# Redesigning an antibody Fv against a thioredoxin-like domain

The target was a thioredoxin-like fold domain-containing protein from Chloroflexota.

Target sequence: MNSETTAATEAAAGVAAGDTPPPPITLDIFITQHCGNCAYAHEVAADIRQRYPQIRVRLIDLQCTTEPIPEAVFATPTYLLNGRVWSLGNPSPTQIQETLATLCLH

Starting Fv, numbered sequentially along each chain: VH: EVKLEESGGGLVQPGGSLKLSCAASGFTFSKFAMSWVRQTPDKRLELVAATDSQERVKYYPDSVKGRFTISRDRAKNTLYLQMSSLKSEDTAMYYCTRGLYGFFYLFEYWGQGTLVTVSA VL: DIVMTQSQKFMSTSVGDRVTVTCKASQNIYKVVAWYQQKPGQSPKGLIYSASSRLSGVPDRFIGSGSGTDFTLTISNVQSGDLAEYFCQQYVLQPVTFGAGTKLELK

Computed backbone of the complex, before any changes:
């Protein structure tokens, strides 16, 4: 199981054998501002944040970001789930539920 | 300028297989999303397969998922559709399409089509 | 799935007329609609994207409009080459879906 922990958390415990939490599920949604194709992506992000609070959802605006843009992102919106392309364009509600409900059962 | 030429259609029995080809020219093949769209005899249009310019992600609707596979040969500038477990409902004219640069599922150029007939 | 409804299957017109083809989406699709033209015996061709933006080579007499759920394609000064079938399409979310088409015929 992949995990990330902070040094501060382990130092506070004072015991060498601390559990690390499982890494967050990350959903990166690459968008541009004011595009009609991306308007629904904002609704998808809001819905996922509400229904799946353990998922870290980021809306990454290509016009504003300082981060390197992955090569797979050549149009918007593009959805990367844990760094891998999950959807080119907006996914259906069924696709969201089938994928994310399954991942979040763990 | 942009030219898309489909081939490989024909008459096939239910349960059979076909592989469609689309020869592309007049543009930089590796820069564009490509798709297969079919038109049934009643003229209805349906996207049946799409892939990004680098063939990293593929999309299929539920009606063909698990039966159809889209692929590219970038050296030959050719798009393919491997079809298996064919049903009578798959009878249609199959068009190769090139997307508008920077957009998903927006079909700017269409080939002349290749006819697939699935009959018992 | 989003249903795209073109309520008129056939429309009659004359050369020189102005005709409006309509398309209604079953939910808000913003302006994420395209229009395609299919002339008799030919493959489809893209006309309009983003509700109102013309694709390359499309004459100014093809005018797309609308937002939300109601969209139109207006053809001003209809020419004989415009006698074709017209399809709307949403591409806001998967699966992308098309209208059933509207065939424009001579009176």
């Amino acid at each position: 199981m992949n995990s990330e922990t902070t040094a501060a958390t382990e130092a506070a415990a004072g015991v060498a054998a601390g559990d690390t939490p499982p890494p967050p599920i990350t959903l990166d949604i690459f968008i541009t501002q004011h595009c009609g194709n991306c308007a629904y992506a904002h609704e998808v992000a809001a819905d996922i944040r509400q229904r799946y609070p353990q998922i870290r959802v980021r809306l990454i605006d290509l016009q504003c970001t300082t981060e390197p843009i992955p090569e797979a992102v050549f149009a918007t919106p593009t959805y990367l789930l844990n760094g891998r392309v999950w959807s080119l364009g907006n996914p259906s509600p069924t696709q969201i539920q089938e994928t994310l409900a399954t991942l979040c059962l763990h | 300028e942009v030219k898309l030429e489909e081939s490989g259609g024909g008459l096939v029995q239910p349960g059979g297989s076909l592989k469609l080809s689309c020869a592309a020219s007049g543009f930089t093949f590796s820069k564009f999303a490509m798709s297969w769209v079919r038109q049934t005899p009643d003229k209805r249009l349906e996207l049946v397969a799409a892939t990004d310019s680098q063939e990293r992600v593929k999309y299929y609707p539920d009606s063909v998922k698990g039966r159809f596979t889209i692929s590219r040969d970038r050296a030959k500038n050719t798009l393919y559709l491997q079809m298996s477990s064919l049903k009578s409902e798959d009878t249609a004219m199959y068009y190769c399409t090139r997307g508008l640069y920077g957009f998903f599922y927006l079909f700017e150029y269409w080939g002349q089509g290749t006819l697939v007939t699935v009959s018992a | 799935d989003i249903v795209m409804t073109q309520s008129q299957k056939f429309m009659s017109t004359s050369v020189g007329d102005r005709v409006t083809v309509t398309c209604k989406a079953s939910q808000n699709i913003y302006k994420v609609v395209a229009w395609y033209q299919q002339k008799p015996g030919q493959s489809p061709k893209g006309l309009i994207y983003s509700a109102s933006s013309r694709l390359s080579g499309v004459p100014d007499r093809f005018i797309g409009s609308g937002s939300g759920t109601d969209f139109t394609l207006t053809i001003s000064n209809v020419q004989s080459g415009d006698l074709a079938e017209y399809f709307c399409q949403q591409y806001v979310l998967q699966p992308v879906t098309f209208g059933a088409g509207t065939k424009l015929e001579l009176k």

All structures and binding effects described here were predicted by computation rather than measured.

## The CDR3 loops

In the first round, light L93F probably impaired binding, according to the prediction. Neither the starting design nor this CDR-L3 variant could be placed reliably on the target, so contacts offered no explanation.

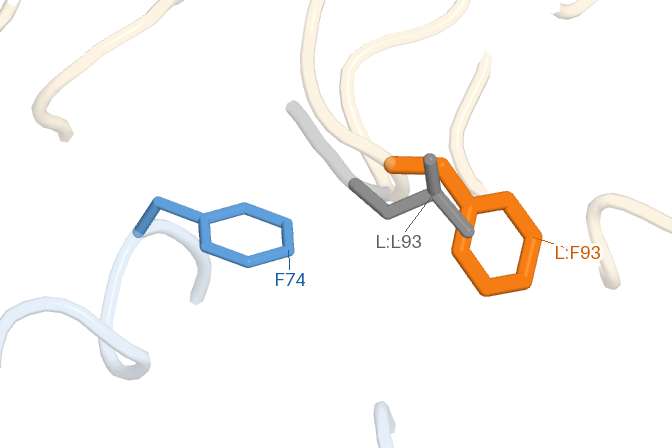
Light L93F near target F74, with the old binder laid onto the new pose, the old side chain gray, the new one orange and target residues blue. In every panel, a dashed line is a polar contact in that particular model; some don't hold up in repeat predictions, and the text doesn't count them.

The predicted effect of light Y91V, judged against the starting design, was a reduction in binding. It swapped an aromatic ring in CDR-L3 for a small branched side chain, and the pose stayed uncertain.

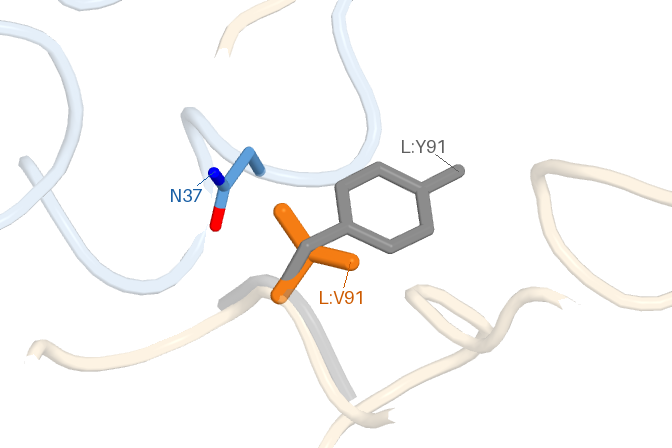
Light Y91V with target N37.

Heavy F103W underperformed the starting design in the modelling. The larger ring in CDR-H3 gave no dependable pose to interpret.

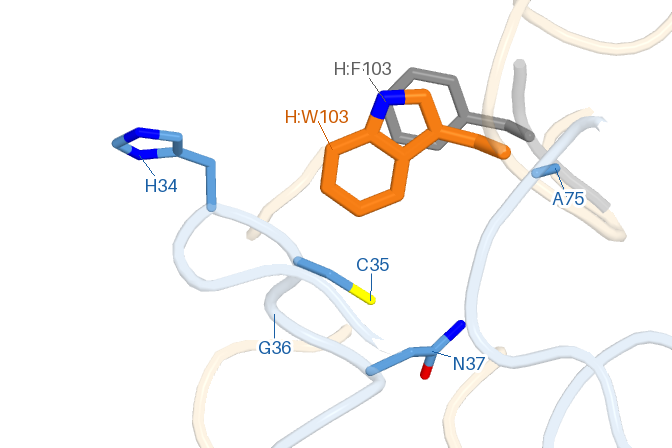
Heavy F103W with target H34, C35, G36, N37 and A75.

Heavy Y105L was predicted to impair binding. This removed a ring and hydroxyl from CDR-H3, but the placement remained unresolved, and the starting design was still the running best.

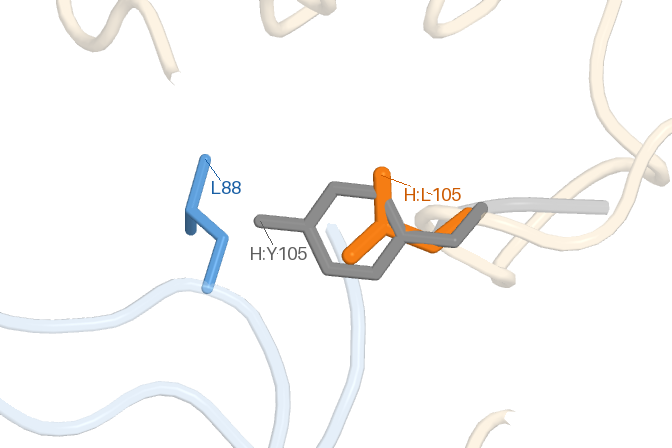
Heavy Y105L with target L88.

## The CDR1 loops and their neighbours

The computed effect of heavy A33M was a large improvement, and it became the running best. Where the alanine design had no settled pose, the CDR-H1 methionine lay against L88 in a target strand. Its longer, flexible side chain may have supplied a hydrophobic anchor beyond alanine's reach.

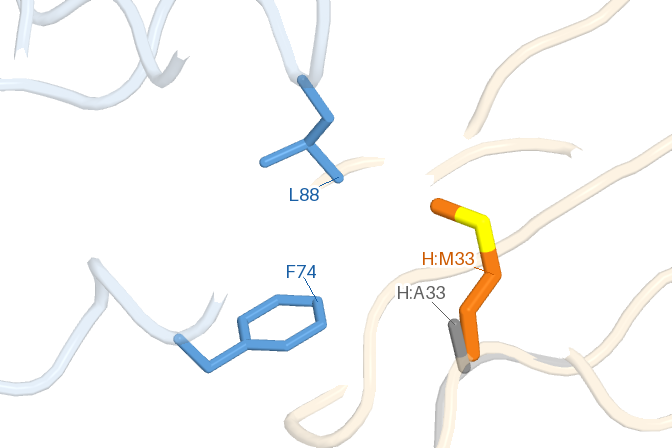
Heavy A33M with target F74 and L88.

Heavy G102D with light V32G fell short of the running best in the prediction. Heavy G102 had only grazed target F74, A75 and T76, while the aspartate made a backbone-to-backbone hydrogen bond with T76. Light G32 lost the valine's hold on target G36 and N37. Light Y91 gained packing against target N37, and light L93 left target N90. Either a charge beside a largely nonpolar loop or the lost packing could have been responsible.

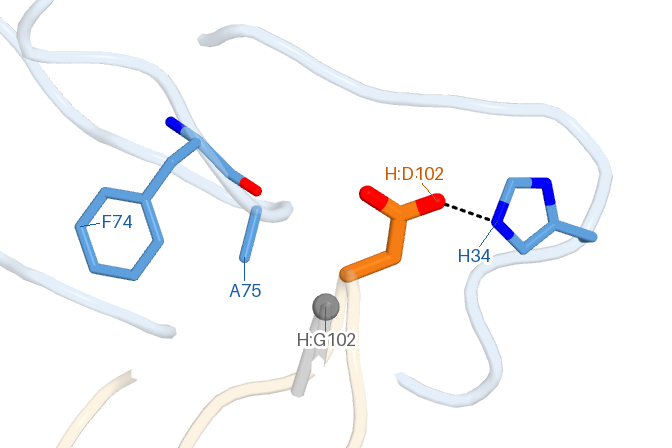
Heavy G102D with target H34, F74 and A75.

Light K31N was expected to improve binding and was carried forward. The CDR-L1 lysine had no lasting target contact, whereas asparagine brushed G36 in a target helix. A shorter, neutral side chain may have suited that spot, although so faint a contact explained little, especially as light Y91 lost its backbone hydrogen bond to target N37.

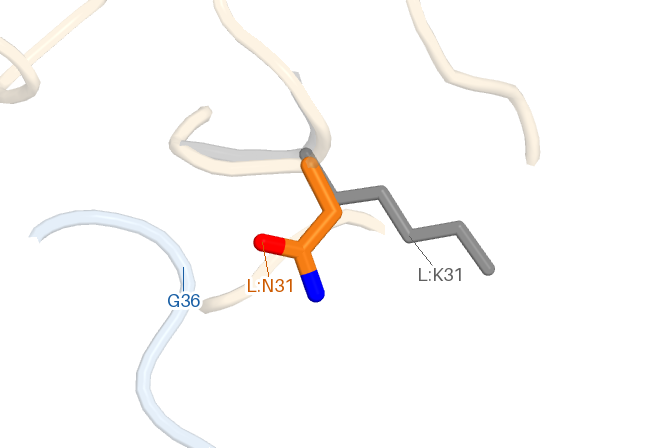
Light K31N with target G36.

## Around target L88 and N90

The modelled effect of heavy M33Y with heavy Y105F was a reduction in binding. Heavy Y33 kept the methionine's contact with target L88 and added F74. Heavy F105, lacking the hydroxyl, gave up a hydrogen bond to the backbone of target L88 and only skimmed that residue. The looser contact was a plausible cost, but the pairing left each substitution's share unknown.

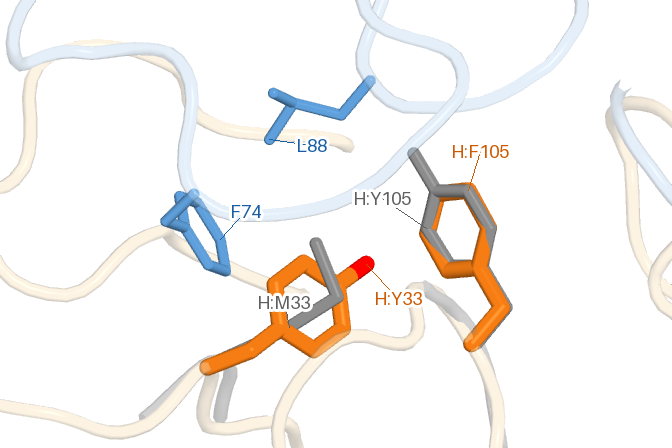
Heavy M33Y and Y105F with target F74 and L88.

Heavy D52E with heavy F104P roughly matched the running best in the prediction and was not kept. In CDR-H2, glutamate rested against target F74 and L88 just as aspartate had. In CDR-H3, proline retained target A75, T76 and G89 but lost the phenylalanine's reach to F74 and L88. Heavy G102 gained a backbone hydrogen bond with target T76, which perhaps compensated.

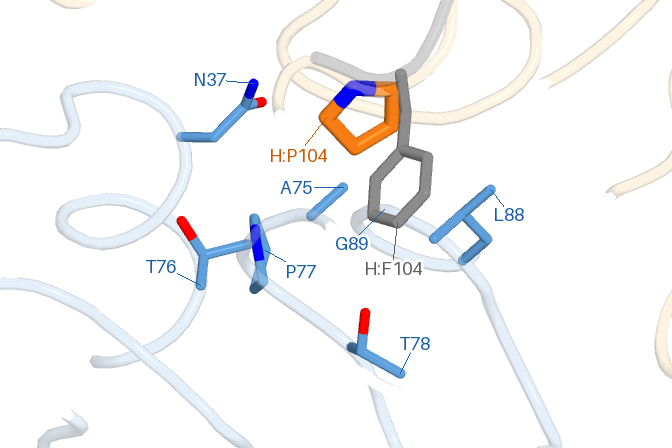
Heavy F104P with target N37, A75, T76, P77, T78, L88 and G89.

Light L93H made little predicted difference to binding and was set aside. Histidine lay against target Y40 and N90 as leucine had, suggesting that this spot accepted a small polar ring as readily as an aliphatic side chain.

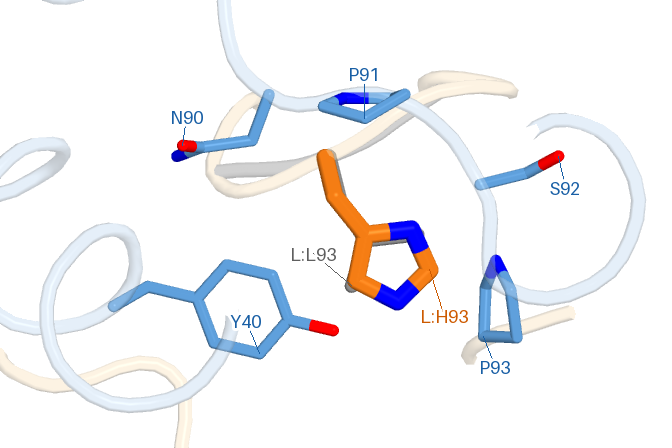
Light L93H with target Y40, N90, P91, S92 and P93.

The computed effect of heavy Y105M was about neutral, so tyrosine stayed. Methionine traded the hydrogen bond to the backbone of target L88 for packing against that residue, while light Q94 lost its hydrogen bond to target S87. Close nonpolar contact could apparently stand in for the polar one.

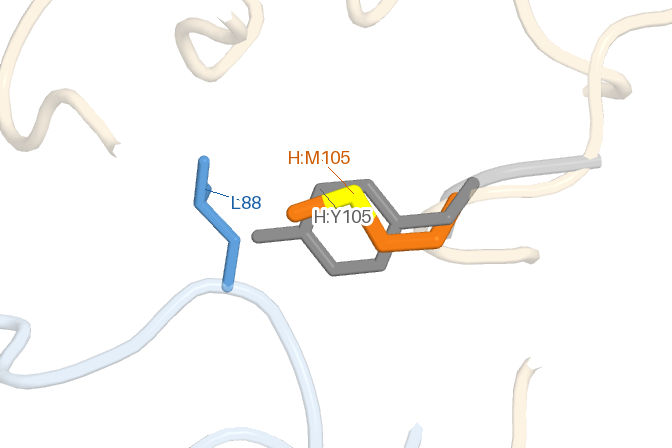
Heavy Y105M with target L88.

## The target segment from F74 to T78 and its surroundings

Heavy G102F with light L93H outperformed the running best in the modelling, and both were kept. Phenylalanine turned glycine's glancing contact with target F74, A75 and T76 into real packing and also reached T32. Light H93 preserved leucine's contacts with target Y40 and N90. Because light L93H alone had been neutral on the same background, the gain most likely came from the new phenyl ring covering this largely nonpolar surface.

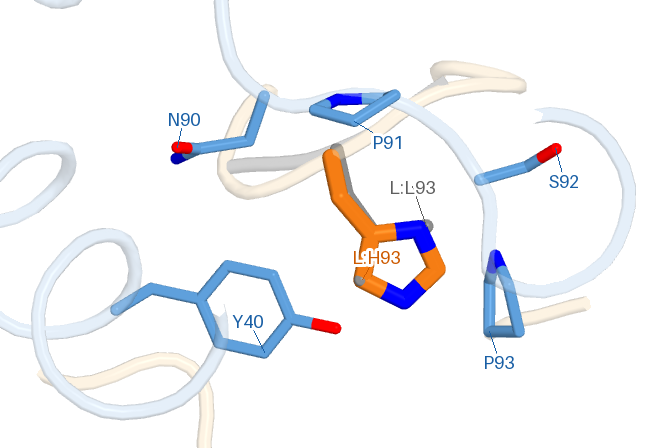
Light L93H with target Y40, N90, P91, S92 and P93.

Heavy F104H with light V32A was predicted to improve binding, giving a new running best. Heavy H104 kept the phenylalanine's packing with target F74, A75, L88 and G89, let go of T76, and formed hydrogen bonds to T78 and the backbone of P77. Light A32 held target N37 but released G36, which now met light Y30 and made a backbone hydrogen bond with light N31. Heavy F102 extended to target L62, while heavy D52 left target L88. Histidine may have satisfied polar groups that phenylalanine could not, and alanine may have let CDR-L1 settle closer, but neither was tested alone.

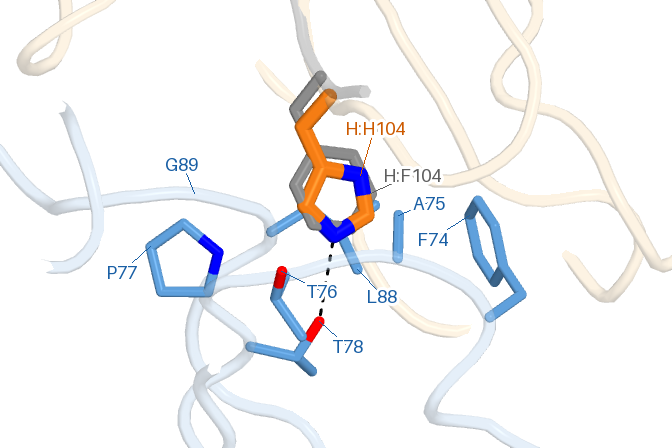
Heavy F104H with target F74, A75, T76, P77, T78, L88 and G89.

The modelled effect of heavy F103Y with light Q94T was roughly neutral, and neither was retained. Both rings at heavy 103 merely brushed target A75. Light T94 kept the backbone hydrogen bond with target N90 and added a bond to the backbone of S92, but lost glutamine's bonds to S87 and L88 and its packing with N90 and P91. Heavy D52 regained target L88, light Y91 recovered its bond to target N37, and light Y30 left target G36. These exchanges seemed to balance.

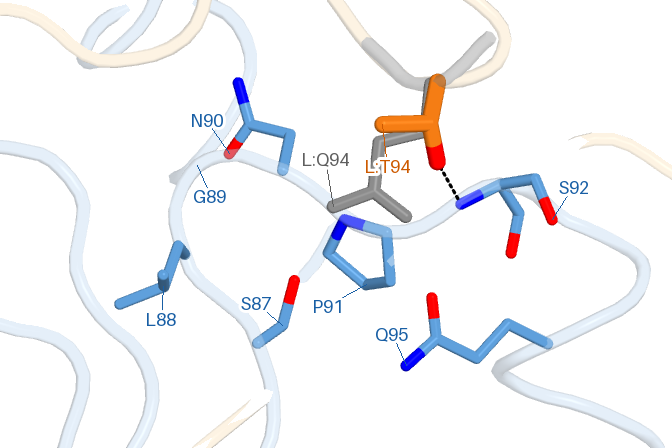
Light Q94T with target S87, L88, G89, N90, P91, S92 and Q95.

Heavy Y105I ranked far below the running best in the prediction. Tyrosine had both leaned on target L88 and bonded to its backbone, whereas isoleucine scarcely reached it. Heavy F102 also lost target T32, L62 and F74, although light Y91 regained its bond to target N37. Since methionine had been tolerated, the missing hydroxyl alone seemed an insufficient explanation. The shorter, branched side chain may have unseated CDR-H3.

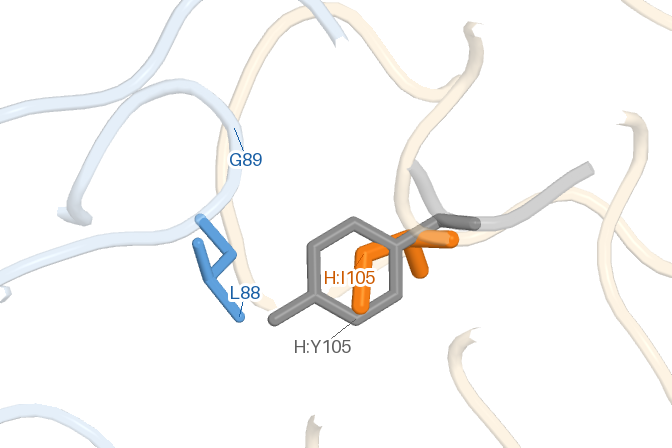
Heavy Y105I with target L88 and G89.

## What the target wants from a binder

The best design overall carried heavy A33M, G102F and F104H with light K31N, V32A and L93H. It had a confidently modelled interface and was predicted to bind far better than the starting design.

Its sequence: VH: EVKLEESGGGLVQPGGSLKLSCAASGFTFSKFMMSWVRQTPDKRLELVAATDSQERVKYYPDSVKGRFTISRDRAKNTLYLQMSSLKSEDTAMYYCTRGLYFFHYLFEYWGQGTLVTVSA VL: DIVMTQSQKFMSTSVGDRVTVTCKASQNIYNAVAWYQQKPGQSPKGLIYSASSRLSGVPDRFIGSGSGTDFTLTISNVQSGDLAEYFCQQYVHQPVTFGAGTKLELK

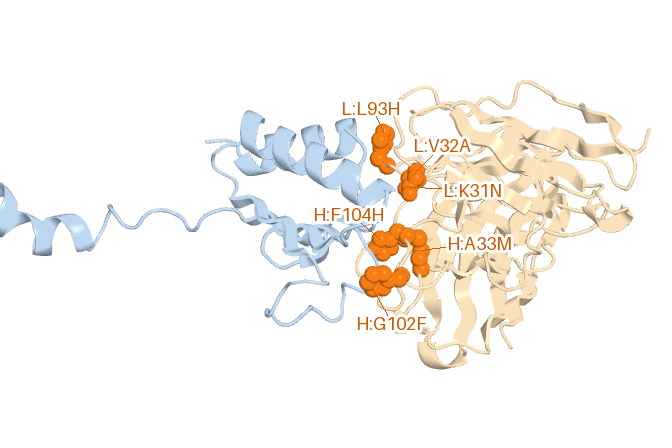
The final complex, with the target pale blue, the binder pale orange and side chains that differ from the start as orange spheres.

The predictions favored hydrophobic coverage of target F74 and L88, with methionine at heavy 33 and phenylalanine at heavy 102, the latter extending to target T32 and L62. At heavy 104 they favored histidine, able to pack while bonding to target P77 and T78, though it was only tested alongside light A32. Heavy 105 appeared to need a firm hold on target L88, through tyrosine or methionine. Heavy R56 and V57, never varied, covered the area around target V85.

On the light chain, the preferred design placed compact N31 and A32 beside target G36 and N37, with light Y30 along the target helix from G36 to E43. Light Y91 and V92 met target N37, light 93 accepted leucine or histidine, and light Q94 bonded to target S87, L88 and N90.

The clearest thing to avoid was isoleucine at heavy 105. The predictions also disfavored heavy D102 with light G32, and heavy Y33 with heavy F105, each as a pair. Evidence against light F93, light V91, heavy W103 and heavy L105 was weaker, because those rounds had no reliable pose.